A nanobody against an exosome protein from Nitrososphaerota

The starting design was a nanobody of 112 residues that sat against helices and a nearby loop of its target, an exosome protein from Nitrososphaerota, using all three CDRs and a little framework. All structures and outcomes here were computed rather than measured, with the effect of each substitution inferred from a predicted interface.

Target sequence: MPNHLQVTLEIITHATENEKLILQSIHEFFNIQEVEFSKQNLFGHFKNPILLSKVKLVKKNARDFVHKLVENIPKYQIEQLLNDIESHIDGSALFLRIGKQDILRKSITLQEKDVIRIKISTLVYRKNDVAKTYVNLLSPPASN

Starting nanobody sequence: EVQLVESGGGLVQAGGSLRLSCVASGIIIETKLMAWYRQPPGNERDWVATIIRKKTRYADSVKGRFTVSRDNAKNTLYLQMNSLEPEDTATYYCWDFLDDIWGQGTLVTVSS

A model of the two together, with the target as the first chain:
């Protein structure tokens, strides 16, 4: 497992959504308590109210999150992701998006819309090692 | 139907080299996540190496000695094993991650 592994989850919920149910599903799936999220009341593009929920995981909590994530993303999506890992990297961080509705159904699926945003970062000394670092992190078998 | 057939195993002296092959049919391996595992006598299967595209990952016990590679024209995965040690004695399997398909295995025996 890479040193200084960090994970940030970012969730935007709209007034019509059940934010508590989404966070409860995250707690059940990833063992992240609702109290760990920081919350900000904001306004979206059309001045509609939104809630921004964020949490940062470090050390064991980050490792456990990544292991659970990799174990539950469908294999075909893992293979597709690893084939095109560079398009998910910005700087030294890996960016993933998983479906809000999918986690309510206790599944983890990479999606483009209606998502929980995930930023995974770690210490990488060489620019050329960034993609390999995340391929190693996400490919089986899981590292410790 | 997906099939993986390993070959190239045999008896070799410590310090020697072998190249294992895994010929795939029913899939095109160019973009697939493929791996080598080995099962020492009387033990569980251990991970050896993984490849996807040009990226490779190795178990610590084989790093620097083993190289996984692929020939897309032949649809064949290779494991080049150098500086073999008696502890490398095992049946070697190739594995297709997505389909969860294993080959029949090829036995490598490394003598002192």

Residues are numbered sequentially along each chain, not by an antibody scheme. CDR1 and CDR3 lay against the helical stretch from target K75 to N83, where binder K32 formed a salt bridge with E79. CDR2 reached from target L82, N83 and E86 across to A131, V135 and N136, and the loop at target S139 to P141 touched all three CDRs. Each variant was built on the best design so far, called the reference, and compared with it.

The substitution F97->V changed a CDR3 residue that packed against target K75, I78 and P140 and made a backbone hydrogen bond to K75. With valine there, predicted binding was far poorer. No reliable placement on the target emerged. The ring had spanned helix and loop, and a short, branched side chain probably could not reach both.

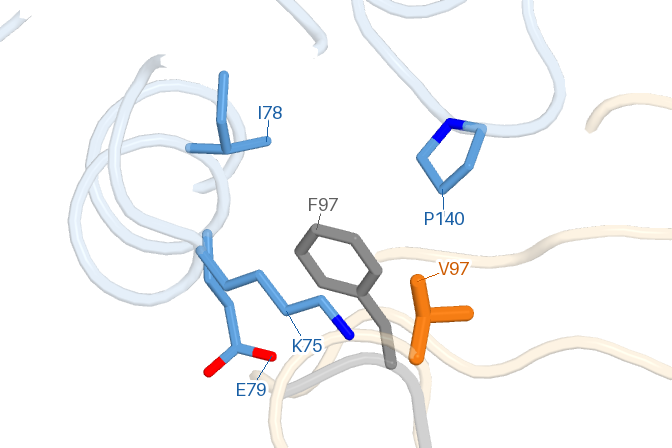
Binder F97->V, overlaid on the reference pose near target K75, I78, E79 and P140, with the old side chain gray, the new one orange and target residues blue. Each close-up shows one of several predicted models, with close polar atoms joined by dashes; only those that persist from model to model count as bonds in the text.

In CDR2, R57->N replaced an arginine that lay against target N136 and P141 and hydrogen bonded to the backbone of S139 and P141. The binder bearing it was predicted to stick less well than the reference. Asparagine touched N136 and hydrogen bonded to it, but lost the loop. Arginine's length and multiple donors seemed better suited to reaching that backbone.

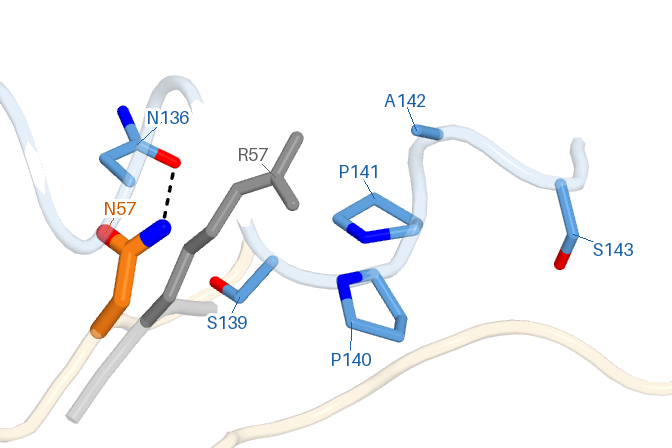
Binder R57->N beside target N136, S139, P140 and P141.

L98->A shortened a CDR3 side chain that rested on target K75, Y76 and E79. The computed call was better, and this variant became the reference. Alanine touched only K75, and binder F97 lost its backbone hydrogen bond to that residue, but binder R57 gained hydrogen bonds to target S139 and the backbone of P140. Removing bulk may have let the nanobody settle more favorably against the loop.

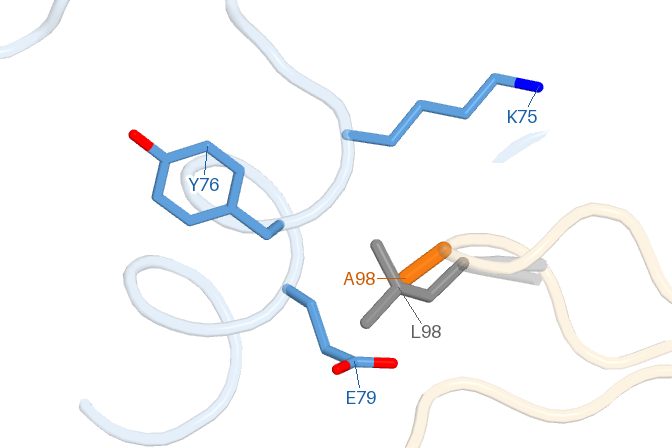
Binder L98->A beside target K75, Y76 and E79.

T31->N altered a CDR1 residue whose backbone hydrogen bonded to target N83. Taken alone, this variant was expected to bind far less tightly than the reference, and its position on the target was uncertain. A backbone contact does not explain a side-chain preference, although threonine's branched shape may have helped to hold CDR1 in place.

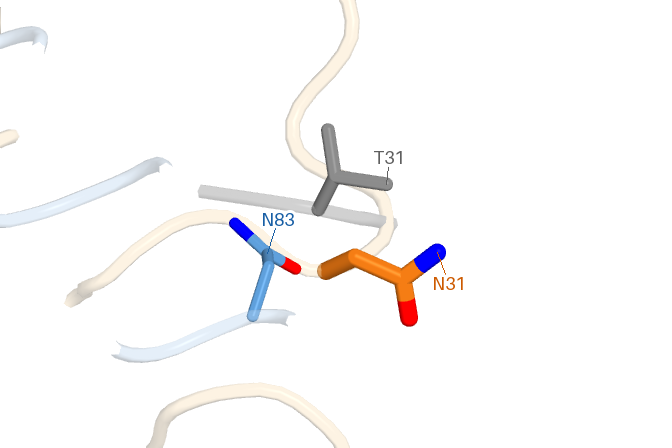
Binder T31->N, overlaid on the reference pose near target N83.

R53->G removed a CDR2 side chain from a position that packed against target N83 and hydrogen bonded to it. The glycine form was modelled as gripping far less tightly. It hardly reached N83, and although binder R57 gained contacts, binder K32, T50 and K55 each lost one. Losing the side chain and adding backbone flexibility probably unsettled the wider interface.

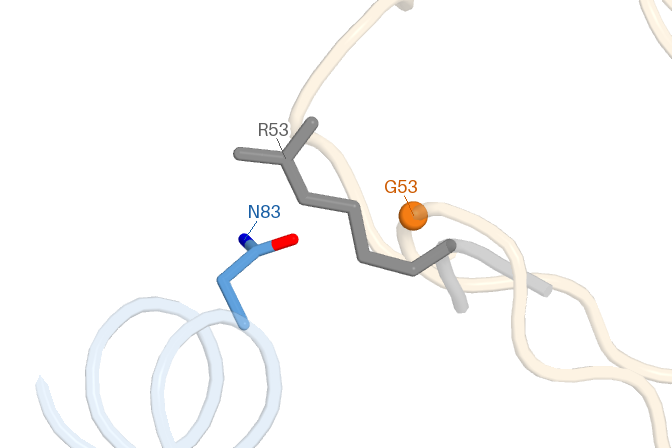
Binder R53->G beside target N83.

T50->W put a large ring system into CDR2, where threonine had hydrogen bonded to the backbone of target P140. In the prediction, the interaction was severely undermined. Tryptophan lay against target V135 and S139, but the hydrogen bond was gone. Binder L33 and R57 also lost contacts with P140, and binder K55 left target A131. The site appeared to have room only for a small polar group.

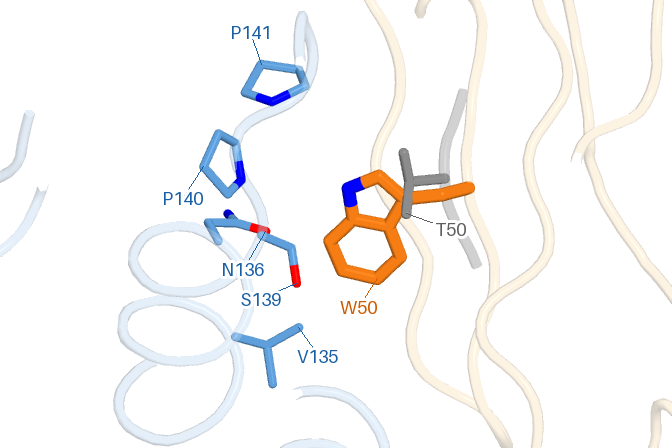
Binder T50->W beside target V135, S139, P140 and P141.

D100->N neutralized a CDR3 aspartate that only grazed target K75. With this amide in place, binding was predicted to be far poorer, and the nanobody found no convincing pose. The two side chains are nearly the same size, which pointed to charge. The acid may have attracted K75 without close contact, or supported the shape of CDR3.

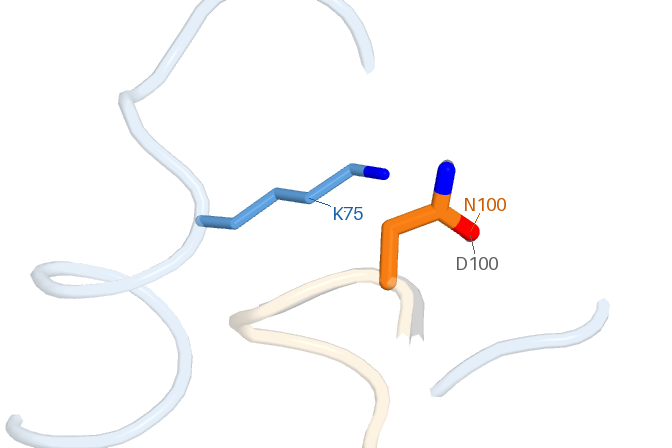
Binder D100->N, overlaid on the reference pose near target K75.

R57->T returned to the CDR2 arginine, which now packed against target N136 and P141 and hydrogen bonded to S139 and the backbone from S139 to P141. The binder bearing threonine was predicted to stick far worse than the reference. It could not be placed with confidence, presumably because so short a side chain could not replace that network.

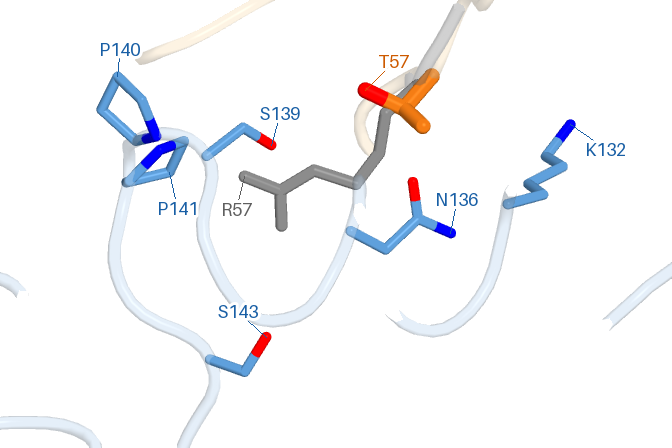
Binder R57->T, overlaid on the reference pose near target N136, S139, P140 and P141.

R57->S exchanged the same arginine, with its contacts to target N136 and the loop, for serine. The computed call was far worse. Serine merely brushed N136, and binder T50 lost its hydrogen bond to target P140. Asparagine, threonine and serine can all donate hydrogen bonds, so polarity alone seemed insufficient without arginine's reach, and perhaps its charge.

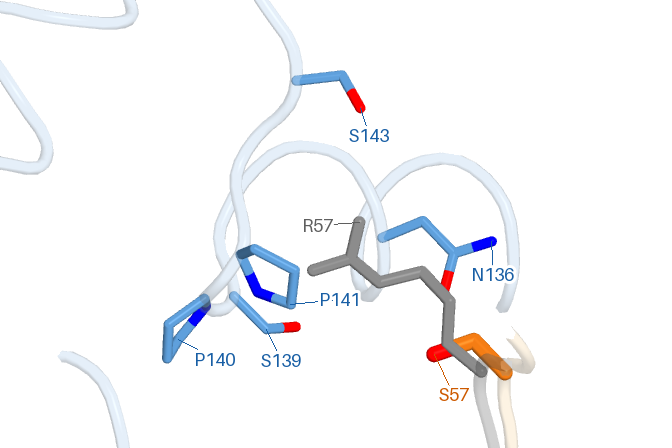
Binder R57->S beside target N136, S139, P140 and P141.

T31->Q placed a longer amide at the CDR1 position whose backbone bonded to target N83. On its own, this substitution was expected to weaken binding greatly. No dependable pose was found. The contacts again offered no explanation, but the results for both amides were consistent with a structural role for threonine.

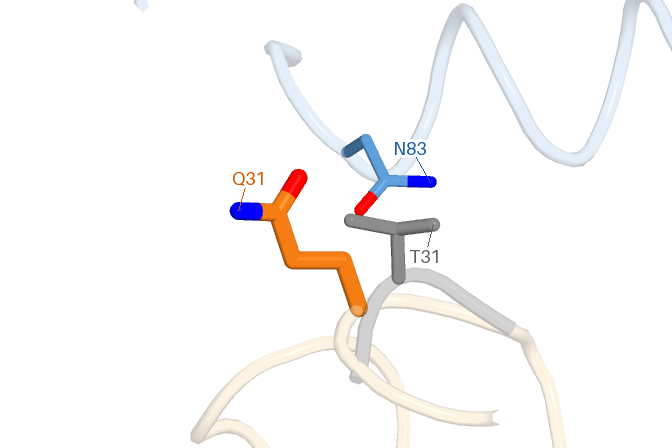
Binder T31->Q, overlaid on the reference pose near target N83.

T50->M offered a flexible, nonpolar side chain in place of the CDR2 threonine bonded to the backbone of target P140. This form was modelled as gripping far less tightly. Methionine made only glancing contact with target V135 and S139, and the pose shifted. Binder K55 left target A131, and binder R57 lost its hydrogen bond to P141. Like tryptophan, methionine added bulk and removed the hydroxyl, and either change could have been responsible.

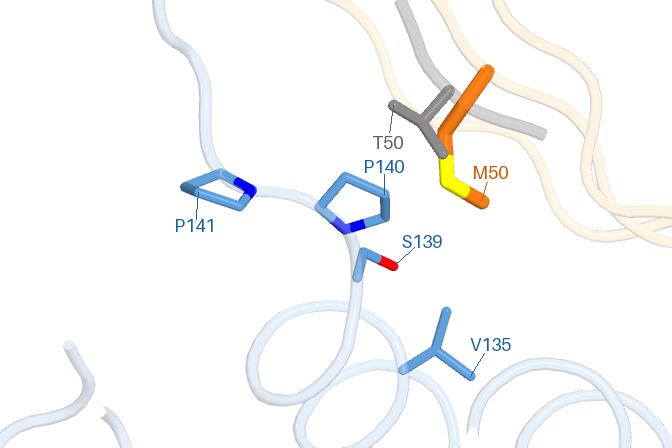
Binder T50->M beside target V135, S139, P140 and P141.

A98->Q lengthened the CDR3 residue that touched only target K75. The predicted interaction was badly undermined, leaving no well-defined pose. Since alanine had outperformed both nonpolar leucine and polar glutamine, small size was the likeliest requirement here.

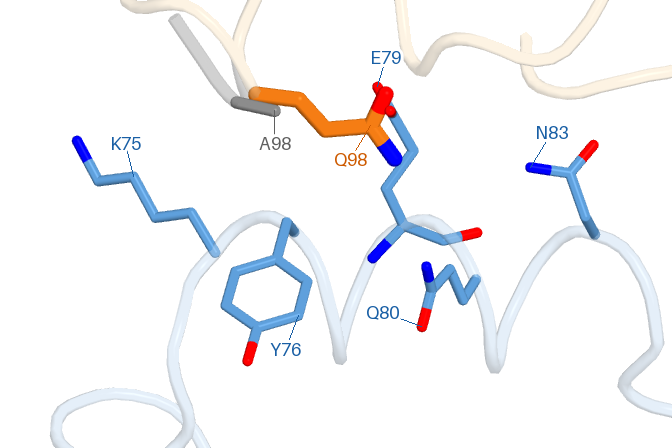
Binder A98->Q, overlaid on the reference pose near target K75, Y76 and E79.

F97->Y added a hydroxyl to the CDR3 ring lying against target K75, I78 and P140. With tyrosine there, predicted binding was better, and the variant became the reference, carrying A98 with it. The ring kept the same partners and showed no new hydrogen bond, so the contacts did not account for the gain. Set beside valine, the result suggested that this site favored an aromatic ring.

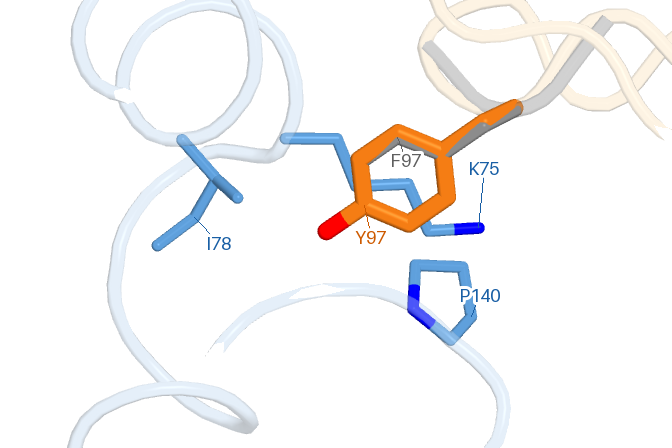
Binder F97->Y beside target K75, I78 and P140.

K55->F replaced a CDR2 lysine that formed a salt bridge with target E86 and lay against A131 and V135. The binder bearing it was predicted to stick better than the reference and took its place. Phenylalanine packed against target A131, K132 and V135. Binder R53 took over the salt bridge with E86 and traded its earlier hydrogen bond to N83 for bonds to the backbone of L82 and N83. Binder I52 lost contact with target N83, and binder R57 lost one hydrogen bond to S139. The ring probably suited this largely nonpolar patch, which would include the hydrocarbon stem of K132, while E86 still had a partner.

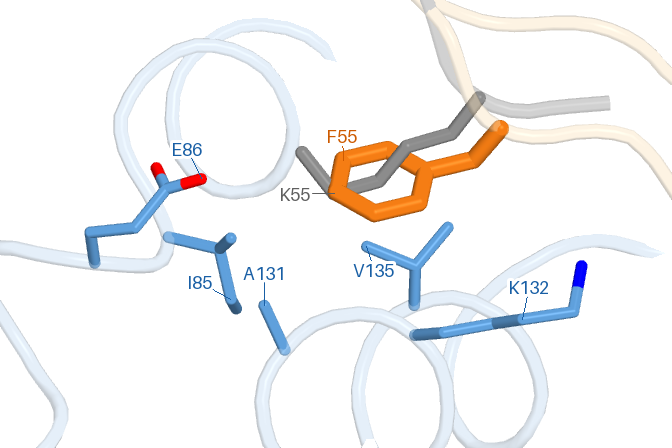
Binder K55->F beside target E86, A131, K132 and V135.

D100->E extended the CDR3 acid that lay just within reach of target K75. The computed call was no real difference, so the reference kept D100. Glutamate packed against K75 and formed a salt bridge, but the benefit may have been offset by the cost of ordering a longer side chain. Together with asparagine, this suggested that negative charge mattered more than a direct bridge.

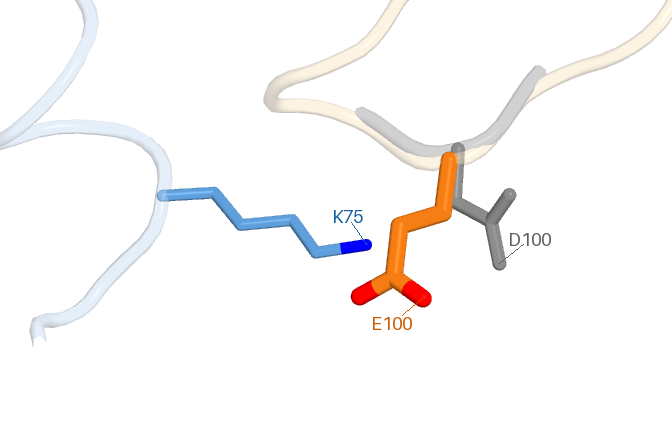
Binder D100->E beside target K75.

The best design overall carried L98->A + F97->Y + K55->F. It was predicted to bind far better than the starting design, with a confidently modelled interface.

Final nanobody sequence: EVQLVESGGGLVQAGGSLRLSCVASGIIIETKLMAWYRQPPGNERDWVATIIRKFTRYADSVKGRFTVSRDNAKNTLYLQMNSLEPEDTATYYCWDYADDIWGQGTLVTVSS

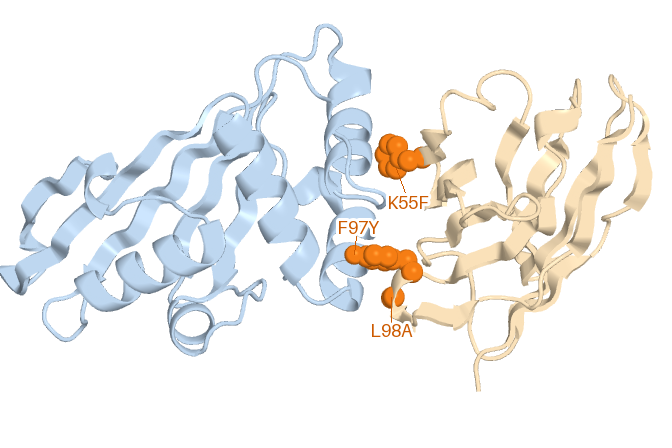
The final complex, with the target pale blue, the binder pale orange and the substituted side chains F55, Y97 and A98 as orange spheres.

For this target, the predictions favored two aromatic residues on the binder: tyrosine at 97, between target K75, I78 and P140, and phenylalanine at 55, on target A131, K132 and V135. They favored long arginine side chains at binder 57, bonding to the backbone of the target's S139 to P141 loop, and at binder 53, engaging target L82, N83 and E86. They also favored threonine at binder 31 and 50, alanine at 98, and an acid at 100 near target K75. Binder K32, L33, W47, I52 and W95 contacted the target in both the starting and final designs but were never varied. The changes to avoid, according to the predictions, were shortening either arginine, removing the ring at binder 97, adding bulk at 50 or 98, putting an amide at 31, and neutralizing 100.